# A nanobody against a bacterial MoaD/ThiS family protein

The target, a bacterial MoaD/ThiS family protein: MKIKVELKGFPIVSDVIGKKSLELDIDGRTLSDVIENLIGLYGTKVKEAFYDEKGRFDPIIQVALNGKTFVSPEEFGRPILQDGDTVAFLLLLAGG

The starting nanobody, numbered sequentially along its chain: EVQLVESGGGLVQAGGSLRLSCVASGIDELPLYMAWYRQPPGNERDWVATISDDYTPYADSVKGRFTVSRDNAKNTLYLQMNSLEPEDTATYYCWDFDNEIWGQGTLVTVSS

Modelled complex:
Amino acid sequence: MKIKVELKGFPIVSDVIGKKSLELDIDGRTLSDVIENLIGLYGTKVKEAFYDEKGRFDPIIQVALNGKTFVSPEEFGRPILQDGDTVAFLLLLAGG
Amino acid sequence: EVQLVESGGGLVQAGGSLRLSCVASGIDELPLYMAWYRQPPGNERDWVATISDDYTPYADSVKGRFTVSRDNAKNTLYLQMNSLEPEDTATYYCWDFDNEIWGQGTLVTVSS
């Protein structure tokens, strides 16, 4: 299925990818599938930007679906995605 | 040039309310993703709330007391702050995720 990905305020990832938005063709229907696809395409720097050293999704990153719903990490394994959905990753400026 | 200007800050007694505004200029409509942050005196800037089209996640410390809203016709983002506590004393900033710009901030002082 086709998923649009947006990177908002997230230069550590958008600089690696070379752009702030892209379309993915993924085999799954979960946010975990989107994230793993990005890591597979662009490498370990993307993984380190999304996950802490204990493998937890970094709480300073918010994930929005179609600009209407925010999805918590506990729900990343749920098959909620539909073809043509937009997933936005928003980096909160921590400790700023 | 896109600019954000916060206003509505001031001195308020604990338990009181304030409404902050963030006016965006130099653009035709508000960005889809915006946020409120605050910086307590001598501390780091902390996230308060993120707003999108329909939904707003809030920091636990303000949940139930603060409400974000937007008026697209006025290019304005609002923060309604109720049941204010001295710990809410901070300079409040709005943030635009798309243009990656901050406002200048508006100071809120909550007296005990």
């Amino acid at each position: 299925m086709k998923i649009k990905v947006e990177l908002k305020g997230f230069p550590i990832v958008s600089d690696v990818i070379g752009k702030k938005s892209l379309e993915l063709d993924i085999d799954g229907r979960t946010l975990s599938d989107v994230i793993e696809n990005l890591i597979g395409l662009y490498g370990t720097k993307v993984k380190e930007a999304f996950y802490d050293e204990k493998g937890r999704f970094d709480p300073i990153i918010q994930v929005a679906l179609n600009g209407k719903t925010f999805v918590s990490p506990e729900e990343f394994g749920r098959p909620i995605l539909q073809d043509g959905d937009t997933v936005a990753f928003l980096l909160l400026l921590a400790g700023g | 040039e896109v600019q954000l200007v916060e206003s509505g800050g001031g001195l308020v007694q604990a338990g009181g309310s304030l409404r902050l505004s963030c006016v965006a200029s130099g653009i035709d409509e508000l960005p889809l993703y915006m946020a409120w942050y605050r910086q307590p005196p001598g501390n780091e800037r902390d996230w308060v709330a993120t707003i999108s089209d329909d939904y707003t996640p809030y920091a636990d410390s303000v949940k139930g007391r603060f409400t974000v809203s937007r008026d697209n016709a006025k290019n304005t983002l609002y923060l309604q702050m109720n049941s204010l506590e001295p710990e809410d004393t901070a300079t409040y900033y709005c943030w635009d995720f798309d243009n990656e710009i901050w406002g200048q901030g508006t100071l809120v002082t909550v007296s005990s």

All structures and effects described here come from computation, not from experiment.

## CDR2 and CDR1 around the target's G67

We begin with T50S and D54V, both in the binder's CDR2, which are predicted to destabilize the complex severely. In the starting design, T50 hydrogen-bonds to the target's Q62 and packs on its F70, while D54 rests against its K68. Serine lacks threonine's methyl group, and valine removes a negative charge beside a lysine. Either could matter, but the mutant has no reliable pose to inspect.

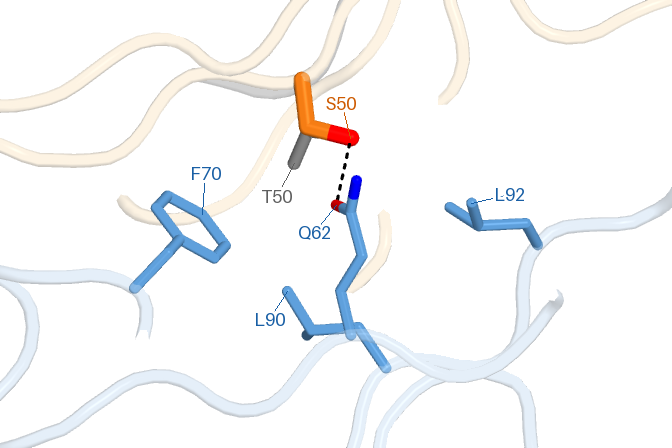
T50S near the target's Q62, F70, L90 and L92, with the old side chain gray, the new one orange and target residues blue. Here and below, any dashes link polar atoms that lie close in one sampled model; the text follows the consensus of the predictions, so the two can differ.

With Y33D, D53V and F97Y, predicted affinity is much lower, and again no dependable pose emerges. Y33, in CDR1, normally covers the target's K8, A64, G67, A88 and L90 and hydrogen-bonds to the G67 backbone. D53 also bonds to G67, and F97, in CDR3, lies on K8 and L90. Putting aspartate on a largely nonpolar patch is a plausible cause, though the mutations cannot be separated.

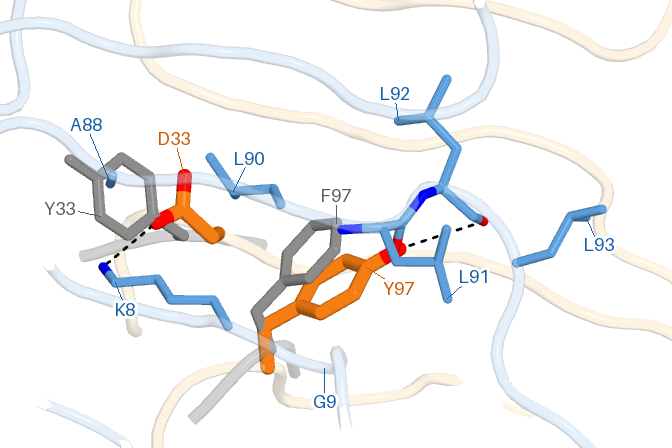
Y33D and F97Y with the target's K8, G9, A88 and L90 to L93.

The calculation strongly disfavors Y33I with D53N and cannot place this mutant with confidence. Asparagine could in principle keep the backbone bond from position 53 to the target's G67. Isoleucine is nonpolar, but has neither the broad ring nor the hydroxyl of Y33, so hydrophobicity alone may not be enough there.

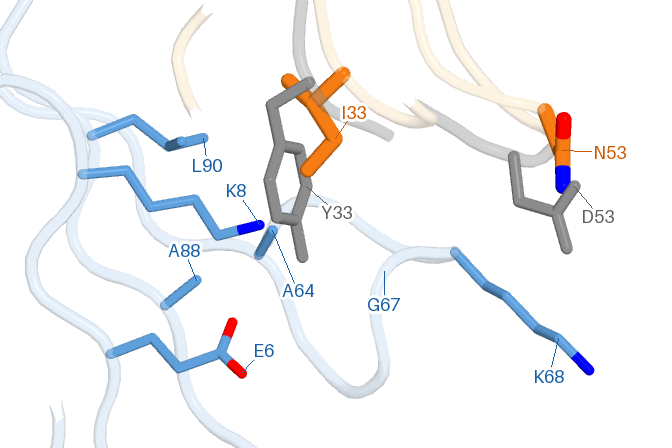
Y33I and D53N with target residues including K8, A64, G67 and L90.

## The target's F70 and its K8–L90 patch

Next come Y55R and F97L, and the modelled interface deteriorates. Y55 packed on the target's F70; arginine instead hydrogen-bonds to T69 and the F70 backbone and forms a salt bridge with E75. The binder's S52 and D54 form bonds to the target's K68 backbone, while Y33 and S52 lose theirs to G67. L97 still reaches the target's L90 but no longer K8. The new polar contacts apparently do not repay these losses.

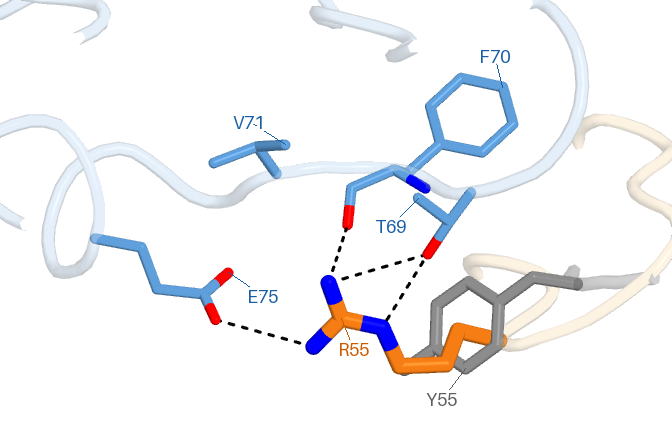
Y55R with the target's T69, F70, V71 and E75, the old binder laid onto the new pose.

Y55T together with P57K is predicted to stabilize the complex. Both original CDR2 residues packed on the target's F70. Now the smaller T55 hydrogen-bonds to the target's K68 backbone, while the long side chain of K57 keeps the F70 contact and reaches Q62. The pair may simply fit this surface better, and this mutant becomes the working design.

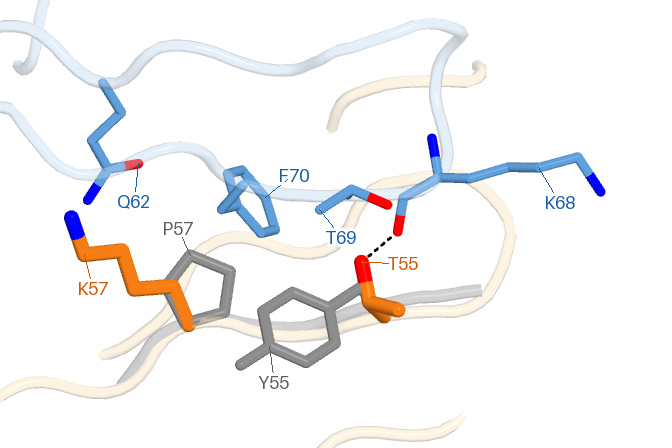
Y55T and P57K with the target's Q62, K68, T69 and F70.

Adding Y33F and F97I makes predicted affinity far lower. F33 covers the same target residues as tyrosine but loses the hydrogen bond to the G67 backbone. I97 touches the target's K8 without reaching L90. Elsewhere, the binder's S52 loses its bond to G67, and its E100 loses a salt bridge with the target's K20. Conservative-looking mutations thus seem to loosen several parts of the interface.

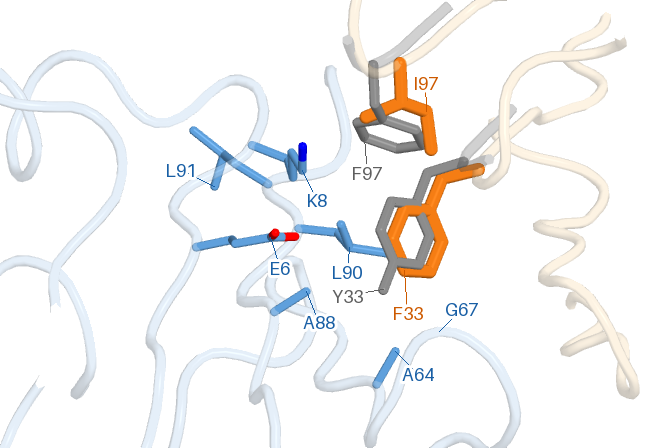
Y33F and F97I with target residues including K8, A64, G67, A88 and L90.

With D53P, F97Y and D98E, the modelled interface improves. Y97 keeps the ring on the target's K8 and L90, adds G9, and hydrogen-bonds to the L91 backbone. The longer E98 retains the salt bridge with K8 and also packs against it. Proline has no backbone NH to donate, and P53 packs on the target's G67 while the binder's D54 takes over the backbone bond. Y33 gives up its contacts with the target's A64 and G67.

All three mutations join the working design. F97Y also appeared in the mutant carrying Y33D, which shows how little a combined result says about each member.

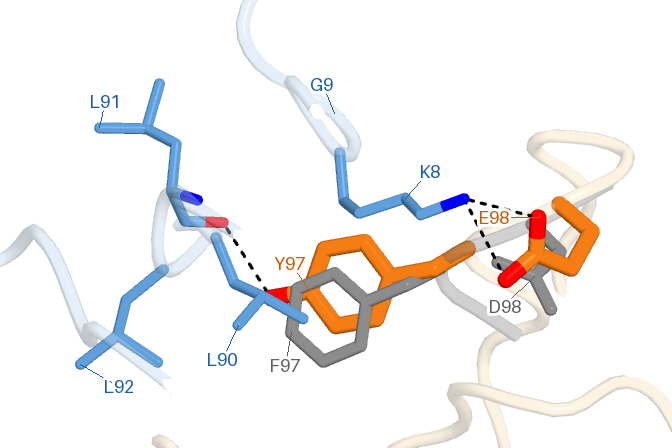
F97Y and D98E with the target's K8, G9, L90, L91 and L92.

## The CDR2 turn and its neighbors

Reversing one of those mutations, P53D, alongside T55L is strongly disfavored by the calculation. D53 reclaims the backbone bond to the target's G67, and D54 loses both that bond and its contact with K68. T55 now packs on the target's K68 and F70, and leucine extends this to T69. Y33 regains some packing, although Y97 leaves the target's G9. Extra contact does not rescue the mutant, perhaps because the turn's arrangement matters more.

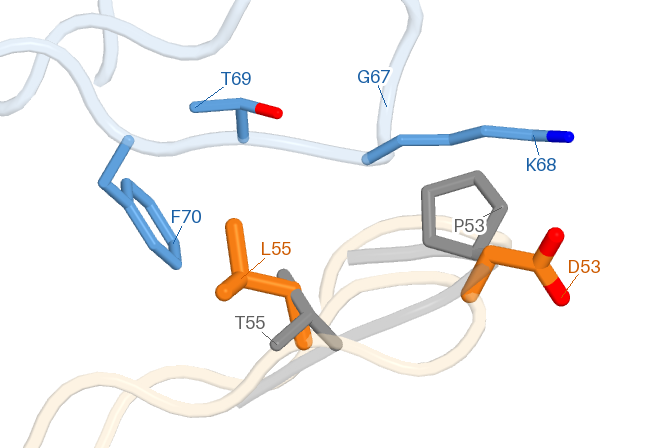
T55L and P53D with the target's G67, K68, T69 and F70.

D54E and Y97K are predicted to destabilize the complex greatly, leaving no trustworthy pose. Glutamate keeps the charge of D54 but lengthens it. Lysine removes the ring that lay on the target's K8, G9 and L90, and would bring a positive charge close to K8, a likely poor match.

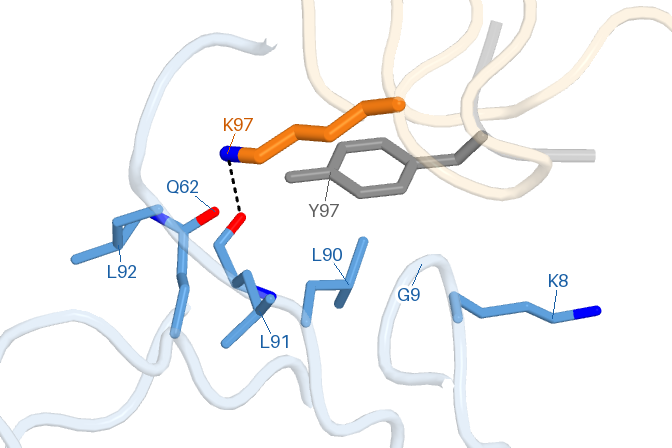
Y97K with the target's K8, G9, Q62 and L90 to L92.

When D54E is paired with T50F, predicted affinity is again much lower and the pose uncertain. Phenylalanine cannot make the hydrogen bond from T50 to the target's Q62, and it may be too bulky beside F70. D54E is common to both mutants, which makes it a suspect without convicting it.

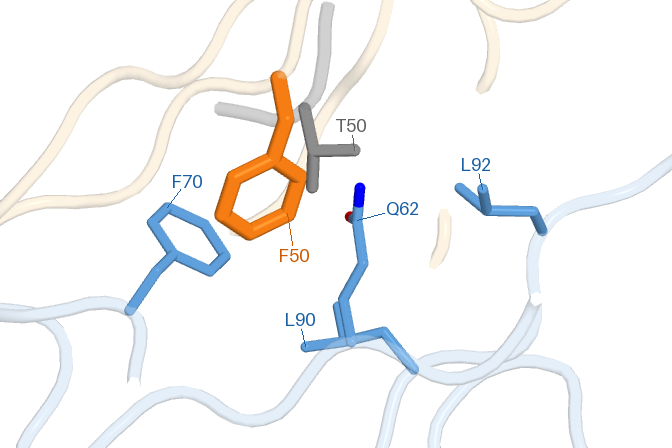
T50F with the target's Q62, F70, L90 and L92, the mutant laid onto the earlier design's pose.

Two glycines, S52G and D54G, make the modelled interface deteriorate sharply. S52 hydrogen-bonded to the target's G67 backbone and packed on G67 and F70, whereas G52 only grazes G67. G54 keeps its backbone bond but loses the target's K68. Besides giving up packing, the glycines probably make the turn more flexible and costlier to hold in place.

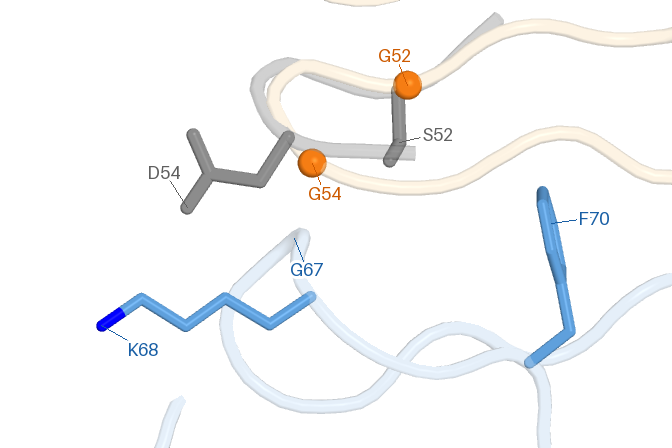
S52G and D54G with the target's G67, K68 and F70.

The calculation heavily disfavors Y33F, T55R and Y97F. F33 touches more of the target's nonpolar patch but leaves K8. R55 keeps the target's F70 and loses K68, while the binder's S52 and P53 also lose packing. F97 stays on K8 and L90, but loses G9 and, lacking a hydroxyl, the bond to the target's L91. The damage could come from any of the three loops.

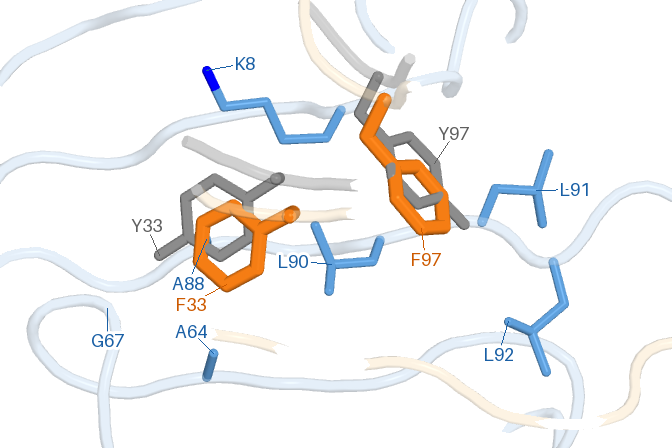
Y33F and Y97F with target residues including K8, A64, G67, A88, L90 and L91.

For T50N with S52T, predicted affinity falls steeply. N50 still hydrogen-bonds to the target's Q62 but no longer packs on F70, and T52 reproduces the contacts of serine. Farther away, Y97 loses the target's G9 and its bond to L91. Small changes in CDR2 may shift how the whole binder sits, so preserving local hydrogen bonds is no guarantee.

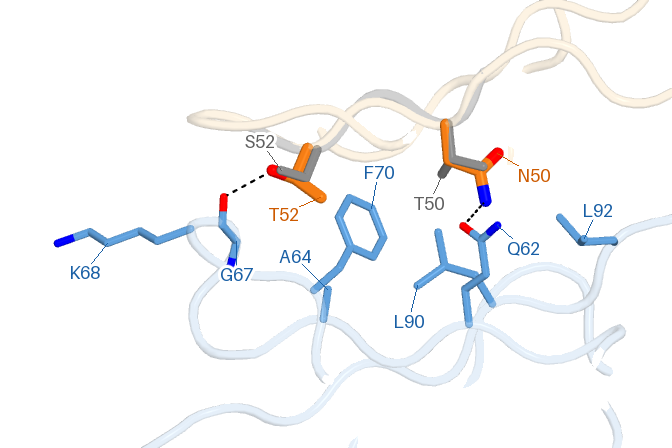
S52T and T50N with target residues including Q62, G67, K68 and F70.

## The target's E6 and the surrounding loop contacts

L32K and S52A are favored by the calculation. L32, in CDR1, has no stable contact in the working design, while lysine forms a salt bridge with the target's E6. A52 gives up the hydrogen bond to the target's G67 but keeps the packing on G67 and F70 that glycine largely lost. Y33 also regains the target's A88. The salt bridge is an attractive explanation, though neither mutation is tested alone, and both are carried forward.

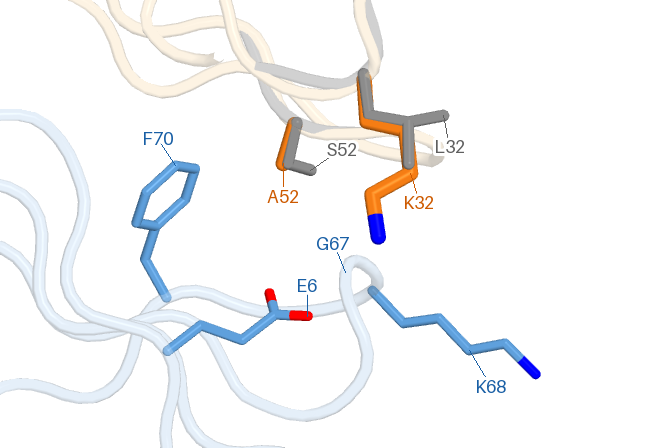
S52A and L32K with the target's E6, G67, K68 and F70.

With K32R and D54Y, the modelled interface deteriorates badly. Arginine keeps the positive charge yet makes no lasting contact, so the salt bridge with the target's E6 disappears. Y54 keeps the backbone bond to the target's G67 and packs on G67 and K68, but offers that lysine no negative charge. Y97 also loses its bond to the target's L91.

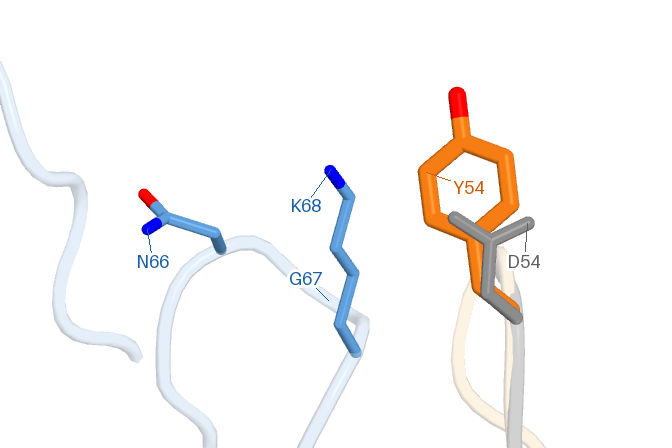
D54Y with the target's N66, G67 and K68.

T56G combined with Y97L gives a far lower predicted affinity. Position 56 only brushes the target's F70, before and after. L97 keeps the target's L90 but loses K8, G9 and the L91 hydrogen bond. The missing tyrosine is the more visible explanation, although glycine could also loosen CDR2.

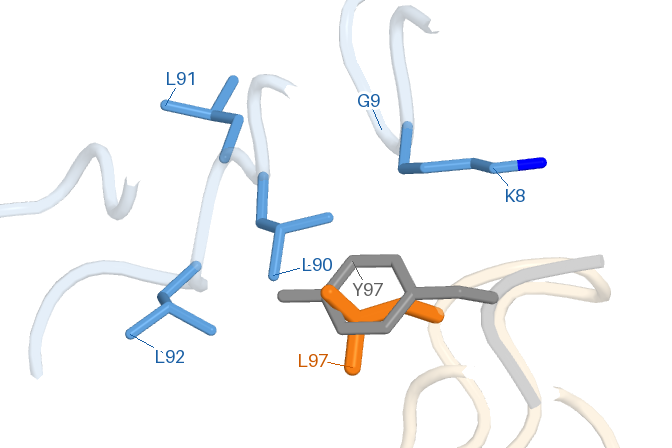
Y97L with the target's K8, G9, L90, L91 and L92.

D54G and T55Y are predicted to destabilize the complex markedly, and no convincing pose remains. Both original residues lay against the target's K68, and T55 also against F70. Tyrosine occupied position 55 in the starting design, but may no longer suit the altered loop; alternatively, losing D54 may be enough.

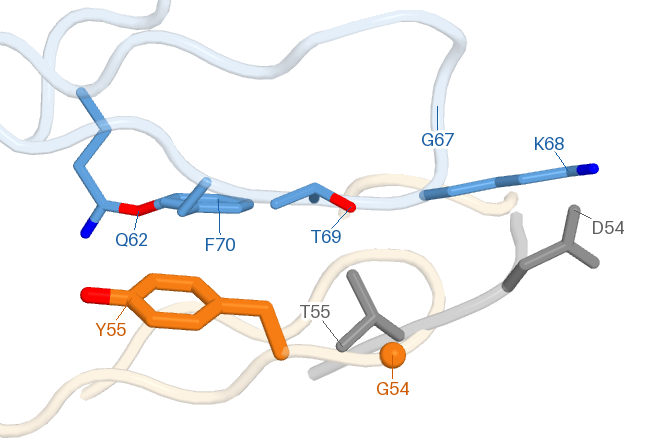
T55Y and D54G with the target's Q62 and G67 to F70.

P53A with D54Y is strongly disfavored by the calculation. A53 takes the backbone bond to the target's G67 away from position 54, and both new residues pack on K68. CDR1 gains contacts with G67, but A52 loses that residue and T55 loses the target's K68 and F70. As with P53D, replacing the proline accompanies a rearranged turn, suggesting that it helps set the loop's shape.

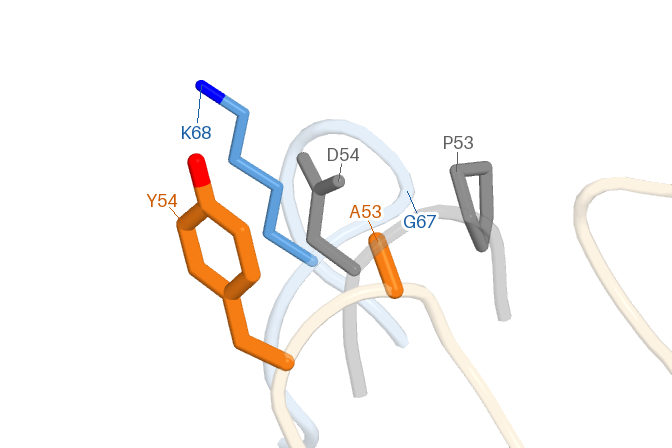
D54Y and P53A with the target's G67 and K68.

## The whole interface

The best design carries L32K, S52A, D53P, Y55T, P57K, F97Y and D98E. Its modelled interface is confident and greatly improved over the start.

Its sequence: EVQLVESGGGLVQAGGSLRLSCVASGIDELPKYMAWYRQPPGNERDWVATIAPDTTKYADSVKGRFTVSRDNAKNTLYLQMNSLEPEDTATYYCWDYENEIWGQGTLVTVSS

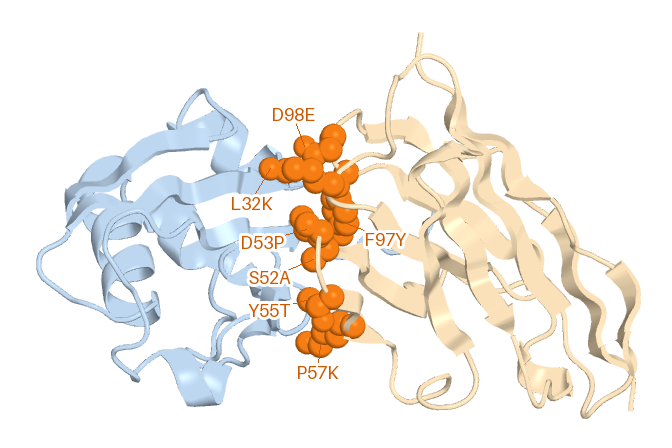
The final complex, with the target pale blue, the binder pale orange and side chains that differ from the start as orange spheres.

So what does this target want? Every mutant combines mutations, so preferences at single positions remain inferences. On the target's K8, A88 and L90, the predictions favor two tyrosines, Y33 and Y97, the latter also bonding to the target's L91 backbone. Charged partners lie around them: the binder's K32 for the target's E6, E98 for K8, and E100 for K20.

Along the target's G67, K68 and F70, the predictions favor a compact CDR2. T50 combines a hydrogen bond to the target's Q62 with packing on F70, A52 supplies a small nonpolar contact, and P53 probably shapes the turn. D54 bonds to G67 through its backbone and sits against K68, while T55 and K57 cover F70. The binder's Y37, E44, R45, W47, W95 and W102 meet the target's tail from L92 to G96, but are never varied here.

The calculation disfavors every mutant that replaces Y33, T50 or D54, and every one with a nonaromatic residue at 97. It also argues against glycines in CDR2, bulky replacements for T55, and assuming that arginine can stand in for K32. Above all, it favors new contacts that leave the packing on the target's F70 and K8–L90 patch in place.